# Side-chain changes in a minibinder against an Acinetobacter protein

This site asks a binder to cover greasy side chains while accommodating the polar groups beside them. Its helices present isoleucines and leucines among acidic residues, and a neighboring loop offers glutamine, aspartate and exposed backbone. Burying hydrocarbon is generally favorable, but a polar group stripped of water needs a new partner.

The target is an ABC-three component systems C-terminal domain-containing protein from Acinetobacter, possibly just one domain of it, and the binder is a 65-residue helical miniprotein. All structures and binding changes here are computed by a model, not measured.

Target sequence: MNIQKDISTDGGDLAGRDIDKRQYHYNFESNENTLLLMPYLEIVKKIEQGLTVDIEEQIDDILHYSGVIREDARGLEKKLEDSGRSYLIRQALRYKLKASRLITQHQDSLAFQYLVGRVLARIEVTFNNLIKPLILANEPIAVVETAIHKEVIIPIEKLLVGTPLGSHSECVQHLLYFLAGNCHISWDKEC

Starting binder: MFDLFELARTPSGREVYKALIWIKQQGMRELYDRIVDELDEAKLNGDDEALERAMQEAIKIYEER

Structure prediction before any mutation:
């Protein structure tokens, strides 16, 4: 299925009204896809049918996460240094740049920006709920980084199967450093 | 490429972003591209008056929808 070609046009007719019901039934077999893929496809379908979509509602998350909460205190480099992760600085800066470029390259696609915003929100919530407590408990860096991979990166990558983001290798990792660089998560103190 | 989300950090820039997305949704791709090019050129030249004019053009079109 060549979803990427259809997304670039923003218009057209992909599917009939029965797709939502069939997608719902089949997604019971892999419940993880229901959280991101189906809402994304519904927006694509509405746009292709020429229906009005509430722009502000659809971009709320991406606008929030693209902003820095405050001009702030520390940049991504300093945060990594302060948390004993200097060895990650070059990789983190590169991944933040890749995330920023991906977002900007698709800034005229409302459905894509909605999807990215939902992924960013999911990363933030999952990090704060599962990873931040380990950091505050002073767990070793290796334990924290392993937990990030197992509890944040891999589960969210599974949610992206079938979406445009699923074809971008390491996209969840790139977006994680995008969040950190914009001060929405950190490895030590509150942003 | 002009960064629309950097523009959207301010309330007025956010209204420009919403206007541009609406313009594109109406199939007015050439108008969208022209206004984005004007924003980009104004920023590259440091021409604040040109930047404001391009922003107001998008907002006016959106307000008159």
């Amino acid at each position: 299925m060549n979803i990427q070609k259809d997304i670039s046009t923003d218009g057209g007719d992909l599917a009939g009204r029965d797709i939502d019901k069939r997608q719902y039934h089949y997604n019971f077999e892999s419940n993880e896809n229901t959280l991101l893929l189906m809402p994304y496809l519904e927006i694509v379908k509405k746009i292709e049918q020429g229906l009005t979509v509430d722009i502000e509602e659809q971009i709320d998350d991406i606008l929030h996460y693209s902003g820095v909460i405050r001009e702030d205190a520390r940049g991504l480099e300093k945060k990594l240094e302060d948390s004993g992760r200097s060895y990650l600085i070059r990789q983190a800066l590169r991944y933040k740049l890749k995330a920023s470029r991906l977002i900007t390259q698709h800034q005229d696609s409302l459905a894509f920006q909605y999807l990215v915003g939902r992924v960013l929100a999911r990363i933030e919530v999952t990090f704060n709920n599962l990873i931040k407590p380990l950091i505050l408990a002073n767990e070793p860096i290796a334990v924290v980084e392993t937990a990030i991979h197992k509890e944040v990166i891999i589960p969210i990558e599974k949610l992206l199967v079938g979406t445009p983001l699923g074809s971008h290798s390491e996209c969840v990792q790139h977006l994680l450093y995008f969040l950190a660089g914009n001060c929405h998560i950190s490895w030590d103190k509150e942003c | 490429m002009f960064d629309l989300f950097e523009l959207a950090r301010t309330p007025s820039g956010r209204e420009v972003y919403k206007a541009l997305i609406w313009i594109k949704q109406q199939g007015m791709r050439e108008l969208y591209d022209r206004i984005v090019d004007e924003l980009d050129e104004a920023k590259l030249n440091g021409d604040d008056e040109a930047l404001e004019r391009a922003m107001q053009e998008a907002i006016k079109i959106y307000e008159e929808r």

At the start, the binder's N-terminus and first helix lie against target Ile62, Leu63, Ile103 and Gln107. Its second helix runs past target Ile55, Glu56 and Ile59 toward Asp108, which its third helix also touches. Each variant is compared with its parent, the best design up to that point.

## Y17L

Y17L probably makes a worse binder. In the parent, Tyr17 on the binder's second helix rests against target Ile59 and hydrogen-bonds to the backbone of target Gln107. Leucine keeps the hydrophobicity but lacks the reach and the hydroxyl. The variant cannot be placed reliably on the target, so blaming either loss is an inference. It is set aside.

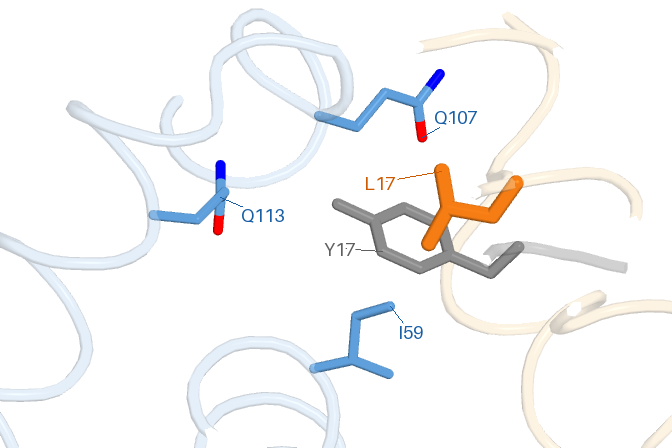
Y17L beside target Ile59, Gln107 and Gln113, with the old side chain in gray, the new one in orange and target residues in blue. Dashes in these pictures mark polar contacts in a single prediction; the text counts only contacts that most of the models share.

## A8L

The A8L variant's predicted grip is about as tight as before. Ala8, in the binder's first helix, touches target Leu63, and leucine extends to Ile59 and Ile62 as well. However, the binder shifts. Its Lys18 gains target Ile59 and its Tyr32 hydrogen-bonds to target Asp108, while its Met1, Phe5 and Arg9 lose contact with target Thr104, Leu63 and the Ser66 backbone, respectively. Gains and losses may cancel, and alanine stays.

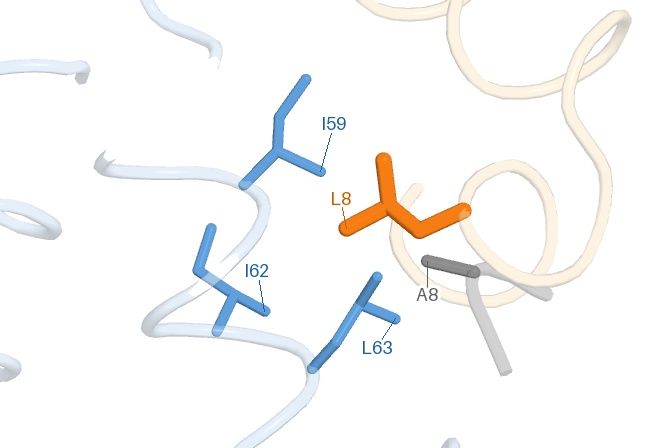
A8L with target Ile59, Ile62 and Leu63.

## Y32F

With Y32F, the binder is expected to bind less well. Tyr32, on its third helix, lies against target Asp108. Phenylalanine removes only the hydroxyl, yet no dependable pose emerges. The hydroxyl may make the ring a better neighbor for a carboxylate, although the parent shows no hydrogen bond between them. Tyrosine is retained.

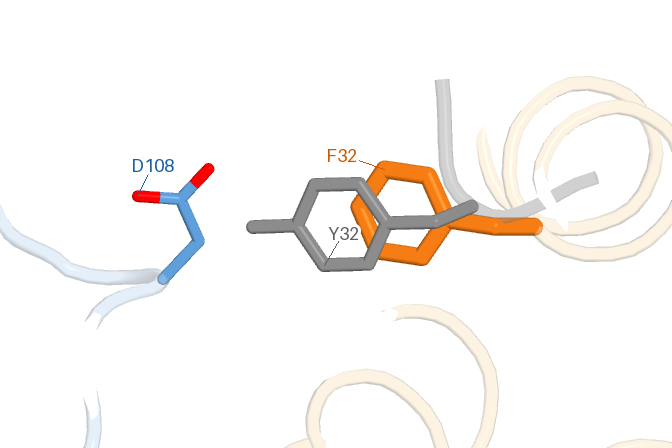
Y32F next to target Asp108.

## F2E

The predicted change in binding for F2E is a decrease. Phe2, in the binder's N-terminal loop, hydrogen-bonds to target Gln107 through its backbone, which glutamate could in principle also do. The variant's placement is too uncertain to show what goes wrong. Replacing a hydrophobic ring with a charge may unsettle the loop, and the mutation is dropped.

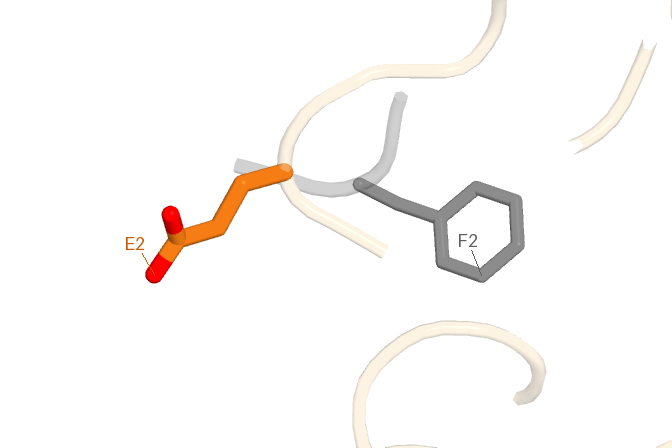
F2E, with no target residue near enough to draw.

## I21L

Carrying I21L, the modelled complex appears far more stable than the parent's. Ile21, in the binder's second helix, contacts target Ile55, Asp108 and Leu110. Leucine keeps these and adds Ile59. Nearby, binder Tyr17 settles against target Leu63 and Gln107 and binder Trp22 reaches target Ile55, although binder Arg9 gives up its hydrogen bond to the target Ser66 backbone.

The two side chains are isomers, so the gain probably comes from shape. Leucine branches one carbon farther from the backbone, which may fit this hydrophobic patch better, and it is also generally more comfortable in a helix. I21L becomes the parent.

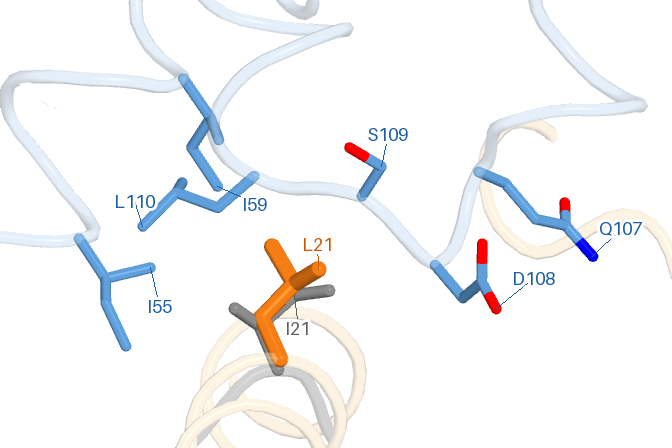
I21L among target Ile55, Ile59, Gln107, Asp108, Ser109 and Leu110.

## M1S

The M1S variant's engagement with the target likely fades. The binder's N-terminal methionine lies across target Thr104, Gln105 and Gln107, whereas serine holds no lasting contact. Even polar residues offer carbon surfaces for packing, and serine is probably too short to use them. Met1 stays.

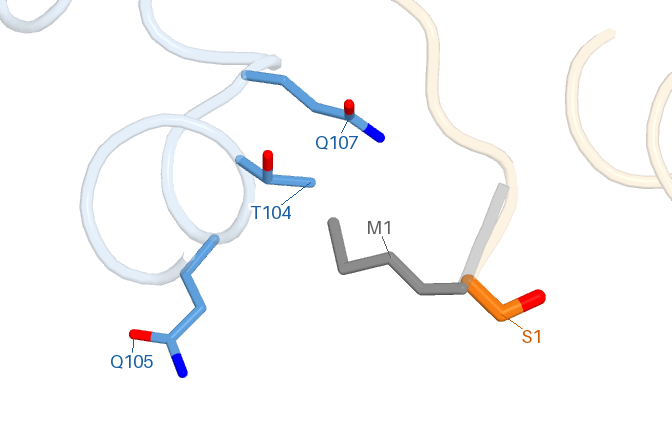
M1S with target Thr104, Gln105 and Gln107.

## Y32F, revisited

On the current parent, Y32F probably makes a far worse binder. Phenylalanine still lies against target Asp108, as tyrosine does, but binder Met1 loses target Gln105 and binder Tyr17 no longer packs against target Gln107. The hydroxyl may help set the binder's position along this loop, though the local contacts do not show how. The mutation is discarded.

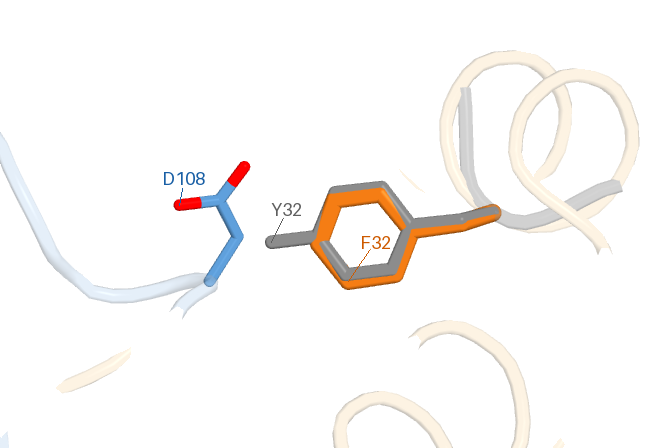
Y32F beside target Asp108, with the old binder superimposed on the new pose.

## F2Q

The F2Q variant's modelled grip is much looser than before. Glutamine preserves the backbone hydrogen bond to target Gln107, while neighboring binder Met1 loses target Gln105. A close approach between binder Glu15 and target Glu56 also disappears, which should, if anything, help. These changes hardly explain so large a drop. Since neutral glutamine and charged glutamate both fare poorly, lost hydrophobicity is a more plausible cause than charge alone. Phe2 remains.

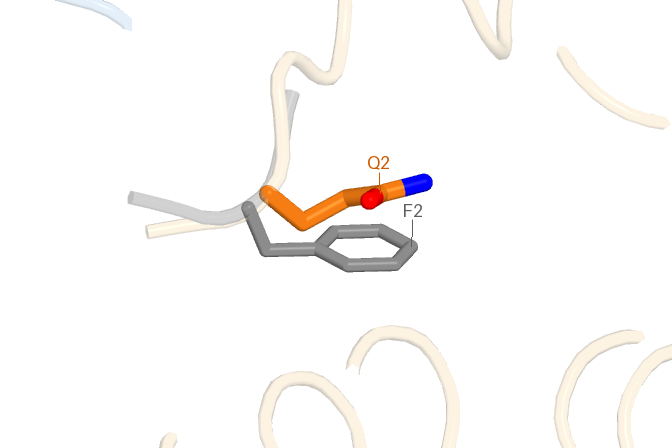
F2Q, with no target residue within drawing range.

## Y32L

If Y32L is made, the binder is predicted to bind far worse. Leucine does not maintain tyrosine's contact with target Asp108. Binder Lys24 gains a hydrogen bond to the target Asp108 backbone, and binder Gln25 picks up target Thr52 and the Val53 backbone. Meanwhile, binder Met1, Phe5 and Leu21 lose target Gln105, Leu63 and Leu110, respectively. The new contacts apparently cannot repay the lost packing, and the parent stands.

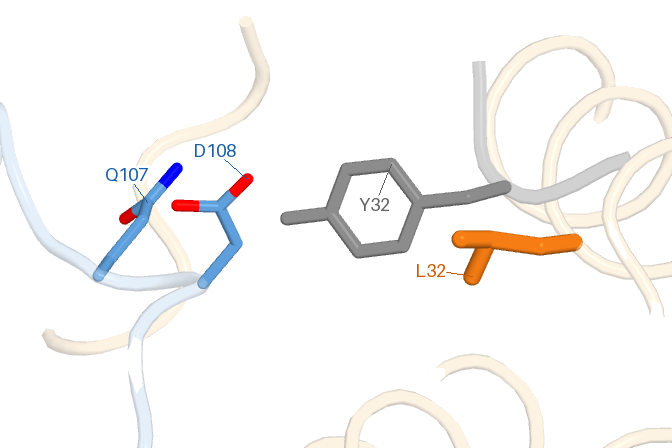
Y32L near target Gln107 and Asp108.

## F5H

For F5H, the computed change in binding is an increase. Phe5, on the binder's first helix, sits among target Ile62, Leu63, Ile103, Thr104, Gln107 and Gln113, a pocket that is only partly hydrophobic. Histidine keeps the packing against Ile62, Leu63 and Ile103, adds Ser66, and hydrogen-bonds to both Ser66 and Gln113. It gives up Thr104 and Gln107, and binder Tyr17 loses target Ile59.

Imidazole offers a flat face for packing and ring nitrogens for polar partners, so it probably matches this mixed pocket better than phenyl does. The parent now carries F5H/I21L.

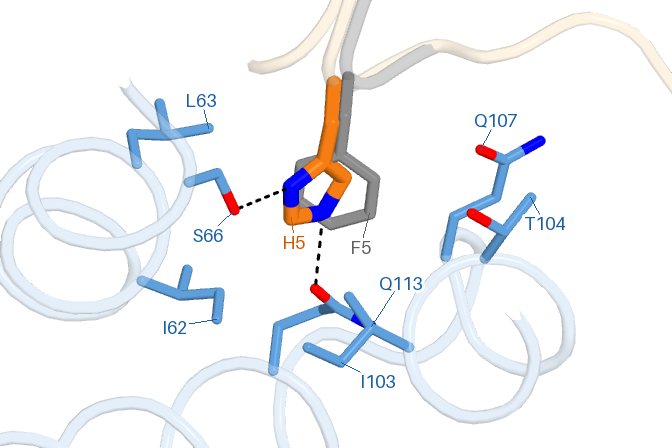
F5H surrounded by target Ile62, Leu63, Ser66, Ile103, Thr104, Gln107 and Gln113.

## F2I

With F2I, the predicted complex appears about as stable as the parent's. The backbone hydrogen bond to target Gln107 persists, although binder His5 loses target Ile103. Set beside glutamate and glutamine, tried on earlier parents, isoleucine suggests that position 2 needs a hydrophobic side chain but not necessarily a ring, perhaps to organize the binder's own N-terminus. Phenylalanine is kept.

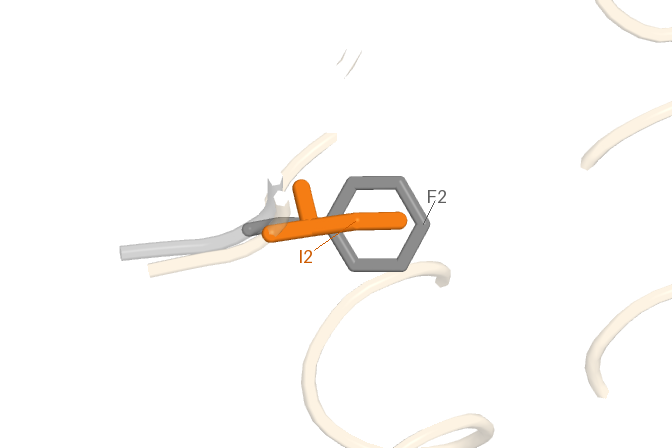
F2I, with no target residue close enough to show.

## I61T

The I61T variant's engagement likely remains steady. Position 61 is on the binder's fourth helix, and neither isoleucine nor the smaller, more polar threonine has a persistent target contact. The mutation is not carried forward.

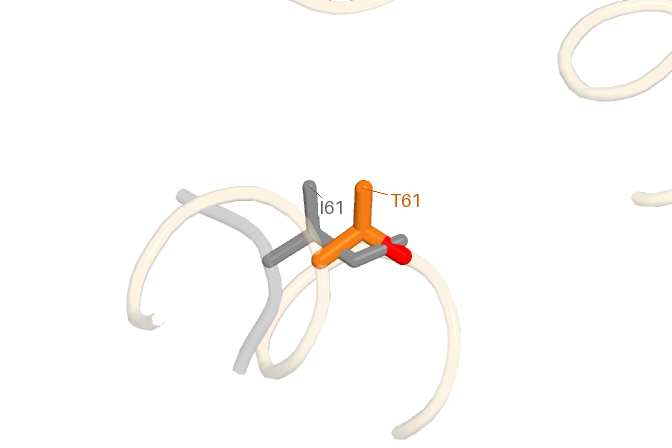
I61T, with no target residue nearby to draw.

## Q26K

Q26K is probably neutral for binding. Gln26, on the binder's second helix, has no regular partner on the target. Lysine only grazes target Gly50, while binder Lys24 gains packing against target Asp108. The added charge finds no salt bridge, which may explain the lack of benefit. Gln26 stays.

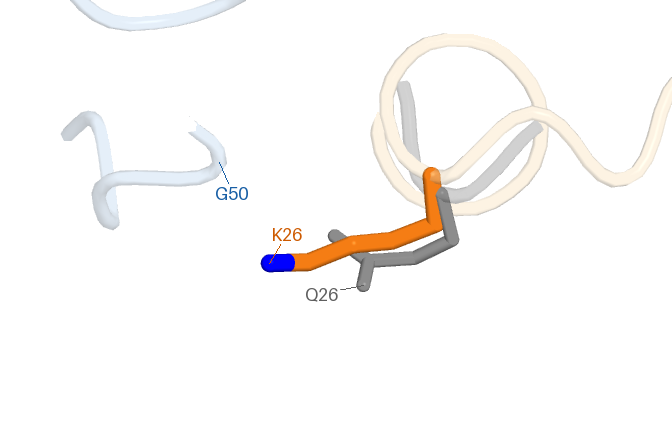
Q26K near target Gly50.

## E41A

The E41A variant's predicted grip is neither tighter nor looser. Glu41, in the binder's third helix, makes no sustained target contact, and neither does alanine. Removing this charge seems to matter little at the interface, and the parent is unchanged.

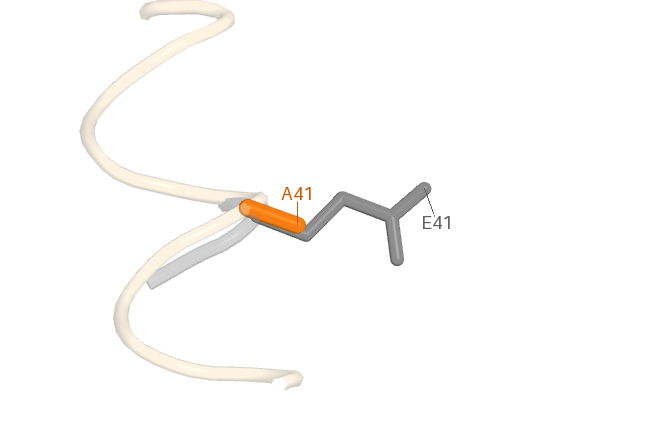
E41A, with no target residue in range.

## M28R

With M28R, the binder is expected to bind about equally well. Position 28 lies in the loop after its second helix, where neither methionine nor arginine holds onto the target. The site has acidic residues, but this added positive charge pairs with none of them. Methionine is retained.

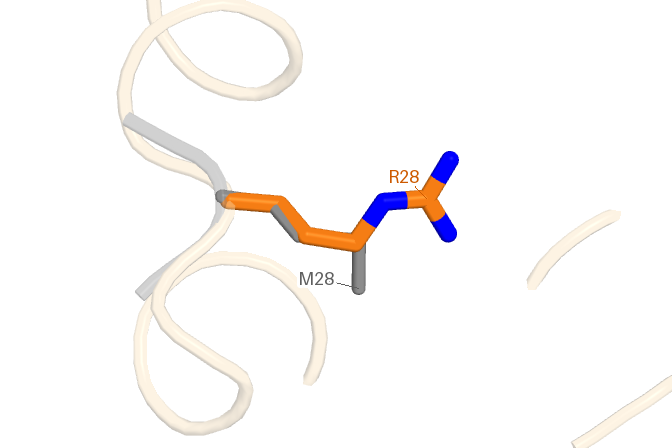
M28R, with no target residue close enough to appear.

## Y32L, revisited

On the F5H/I21L parent, the predicted change for Y32L is a large decrease in binding. Position 32 again loses target Asp108. Binder Lys24 packs against that aspartate and hydrogen-bonds to its backbone, and binder Gln25 trades target Ile47 for Thr52. Binder Arg14 loses its salt bridge to target Glu56, and binder Leu21 again loses target Leu110. The repetition suggests that Tyr32 helps seat the second helix, so it stays.

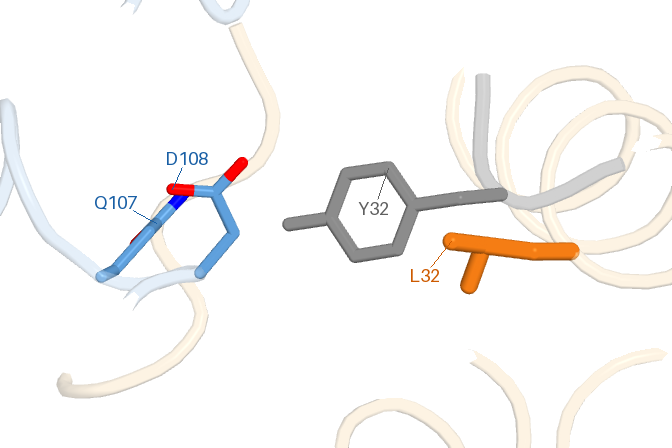
Y32L with target Gln107 and Asp108.

## A8L, revisited

Carrying A8L, the modelled complex now appears far less stable than the parent's. Alanine packs against target Leu63, whereas leucine merely brushes Leu63 and Ser66. The like-charge approach of binder Glu15 to target Glu56 disappears, without rescuing the variant.

This mutation was neutral in the starting design, where the binder shifted. With His5 and Leu21 both present, there may be no equally good way to accommodate the bulk, though neither can be singled out as the cause. Alanine is kept.

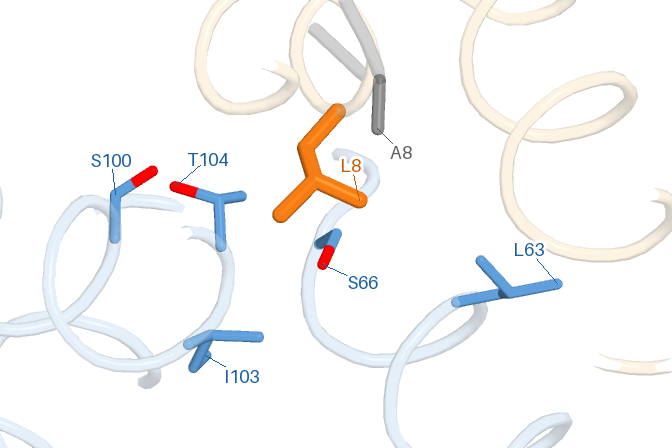
A8L with target Leu63, Ser66, Ser100, Ile103 and Thr104, with the old binder superimposed on the new pose.

## L4M

The L4M variant's engagement likely holds steady. Leu4, in the binder's first helix, packs against target Gln107 and hydrogen-bonds to it through the backbone. Methionine, similarly sized and hydrophobic, does both too, and is not adopted.

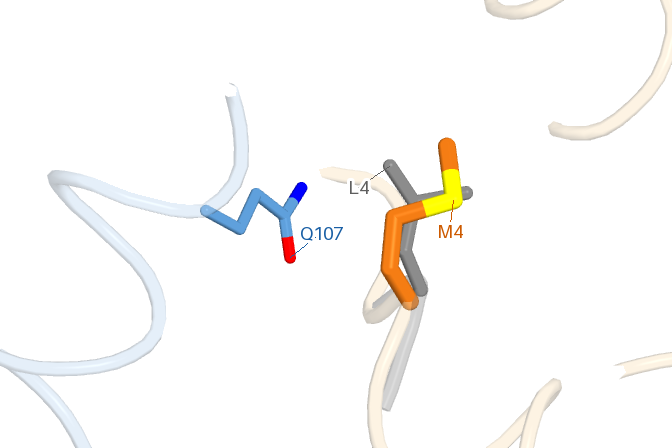
L4M beside target Gln107.

## What the target asks of a binder

The best design overall is F5H/I21L, with a confidently modelled interface and predicted binding far better than at the start.

Final binder: MFDLHELARTPSGREVYKALLWIKQQGMRELYDRIVDELDEAKLNGDDEALERAMQEAIKIYEER

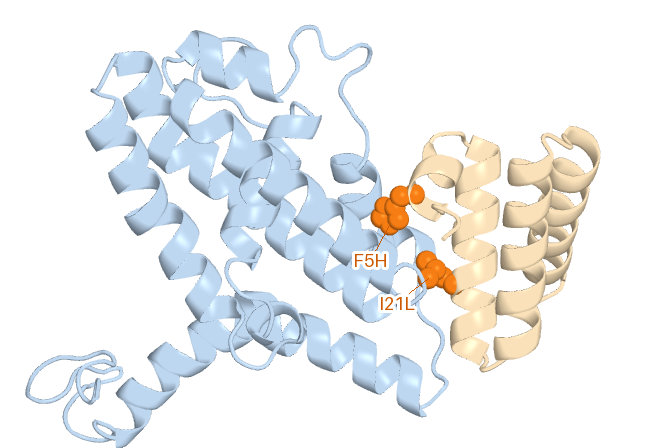
The whole final complex, with the target in pale blue, the binder in pale orange and the changed side chains, His5 and Leu21, as orange spheres.

The predictions favor matching each patch in both shape and polarity. Binder position 21 does best with leucine, against target Ile55, Ile59, Asp108 and Leu110. Position 5 does best with histidine, which packs against target Ile62, Leu63 and Ile103 while hydrogen-bonding to Ser66 and Gln113. Position 8, against target Leu63, is safest kept small.

Along the target's Gln107–Asp108 loop, the predictions favor tyrosine at binder positions 17 and 32. The binder's N-terminus appears to need a long side chain at position 1 and a hydrophobic one at 2, while 4 accepts leucine or methionine. The backbone at 2 and 4 hydrogen-bonds to target Gln107. The final model also has salt bridges from binder Arg14 to target Glu56 and Asp60, binder Lys18 to target Glu56, and binder Lys24 to target Asp108, though no variant tests these directly.

The predictions argue against shortening Met1, making position 2 polar, enlarging Ala8 in the final design, or replacing either interface tyrosine with a purely hydrocarbon side chain. The mutations tried at positions 26, 28, 41 and 61, which have little or no target contact, bring no expected gain.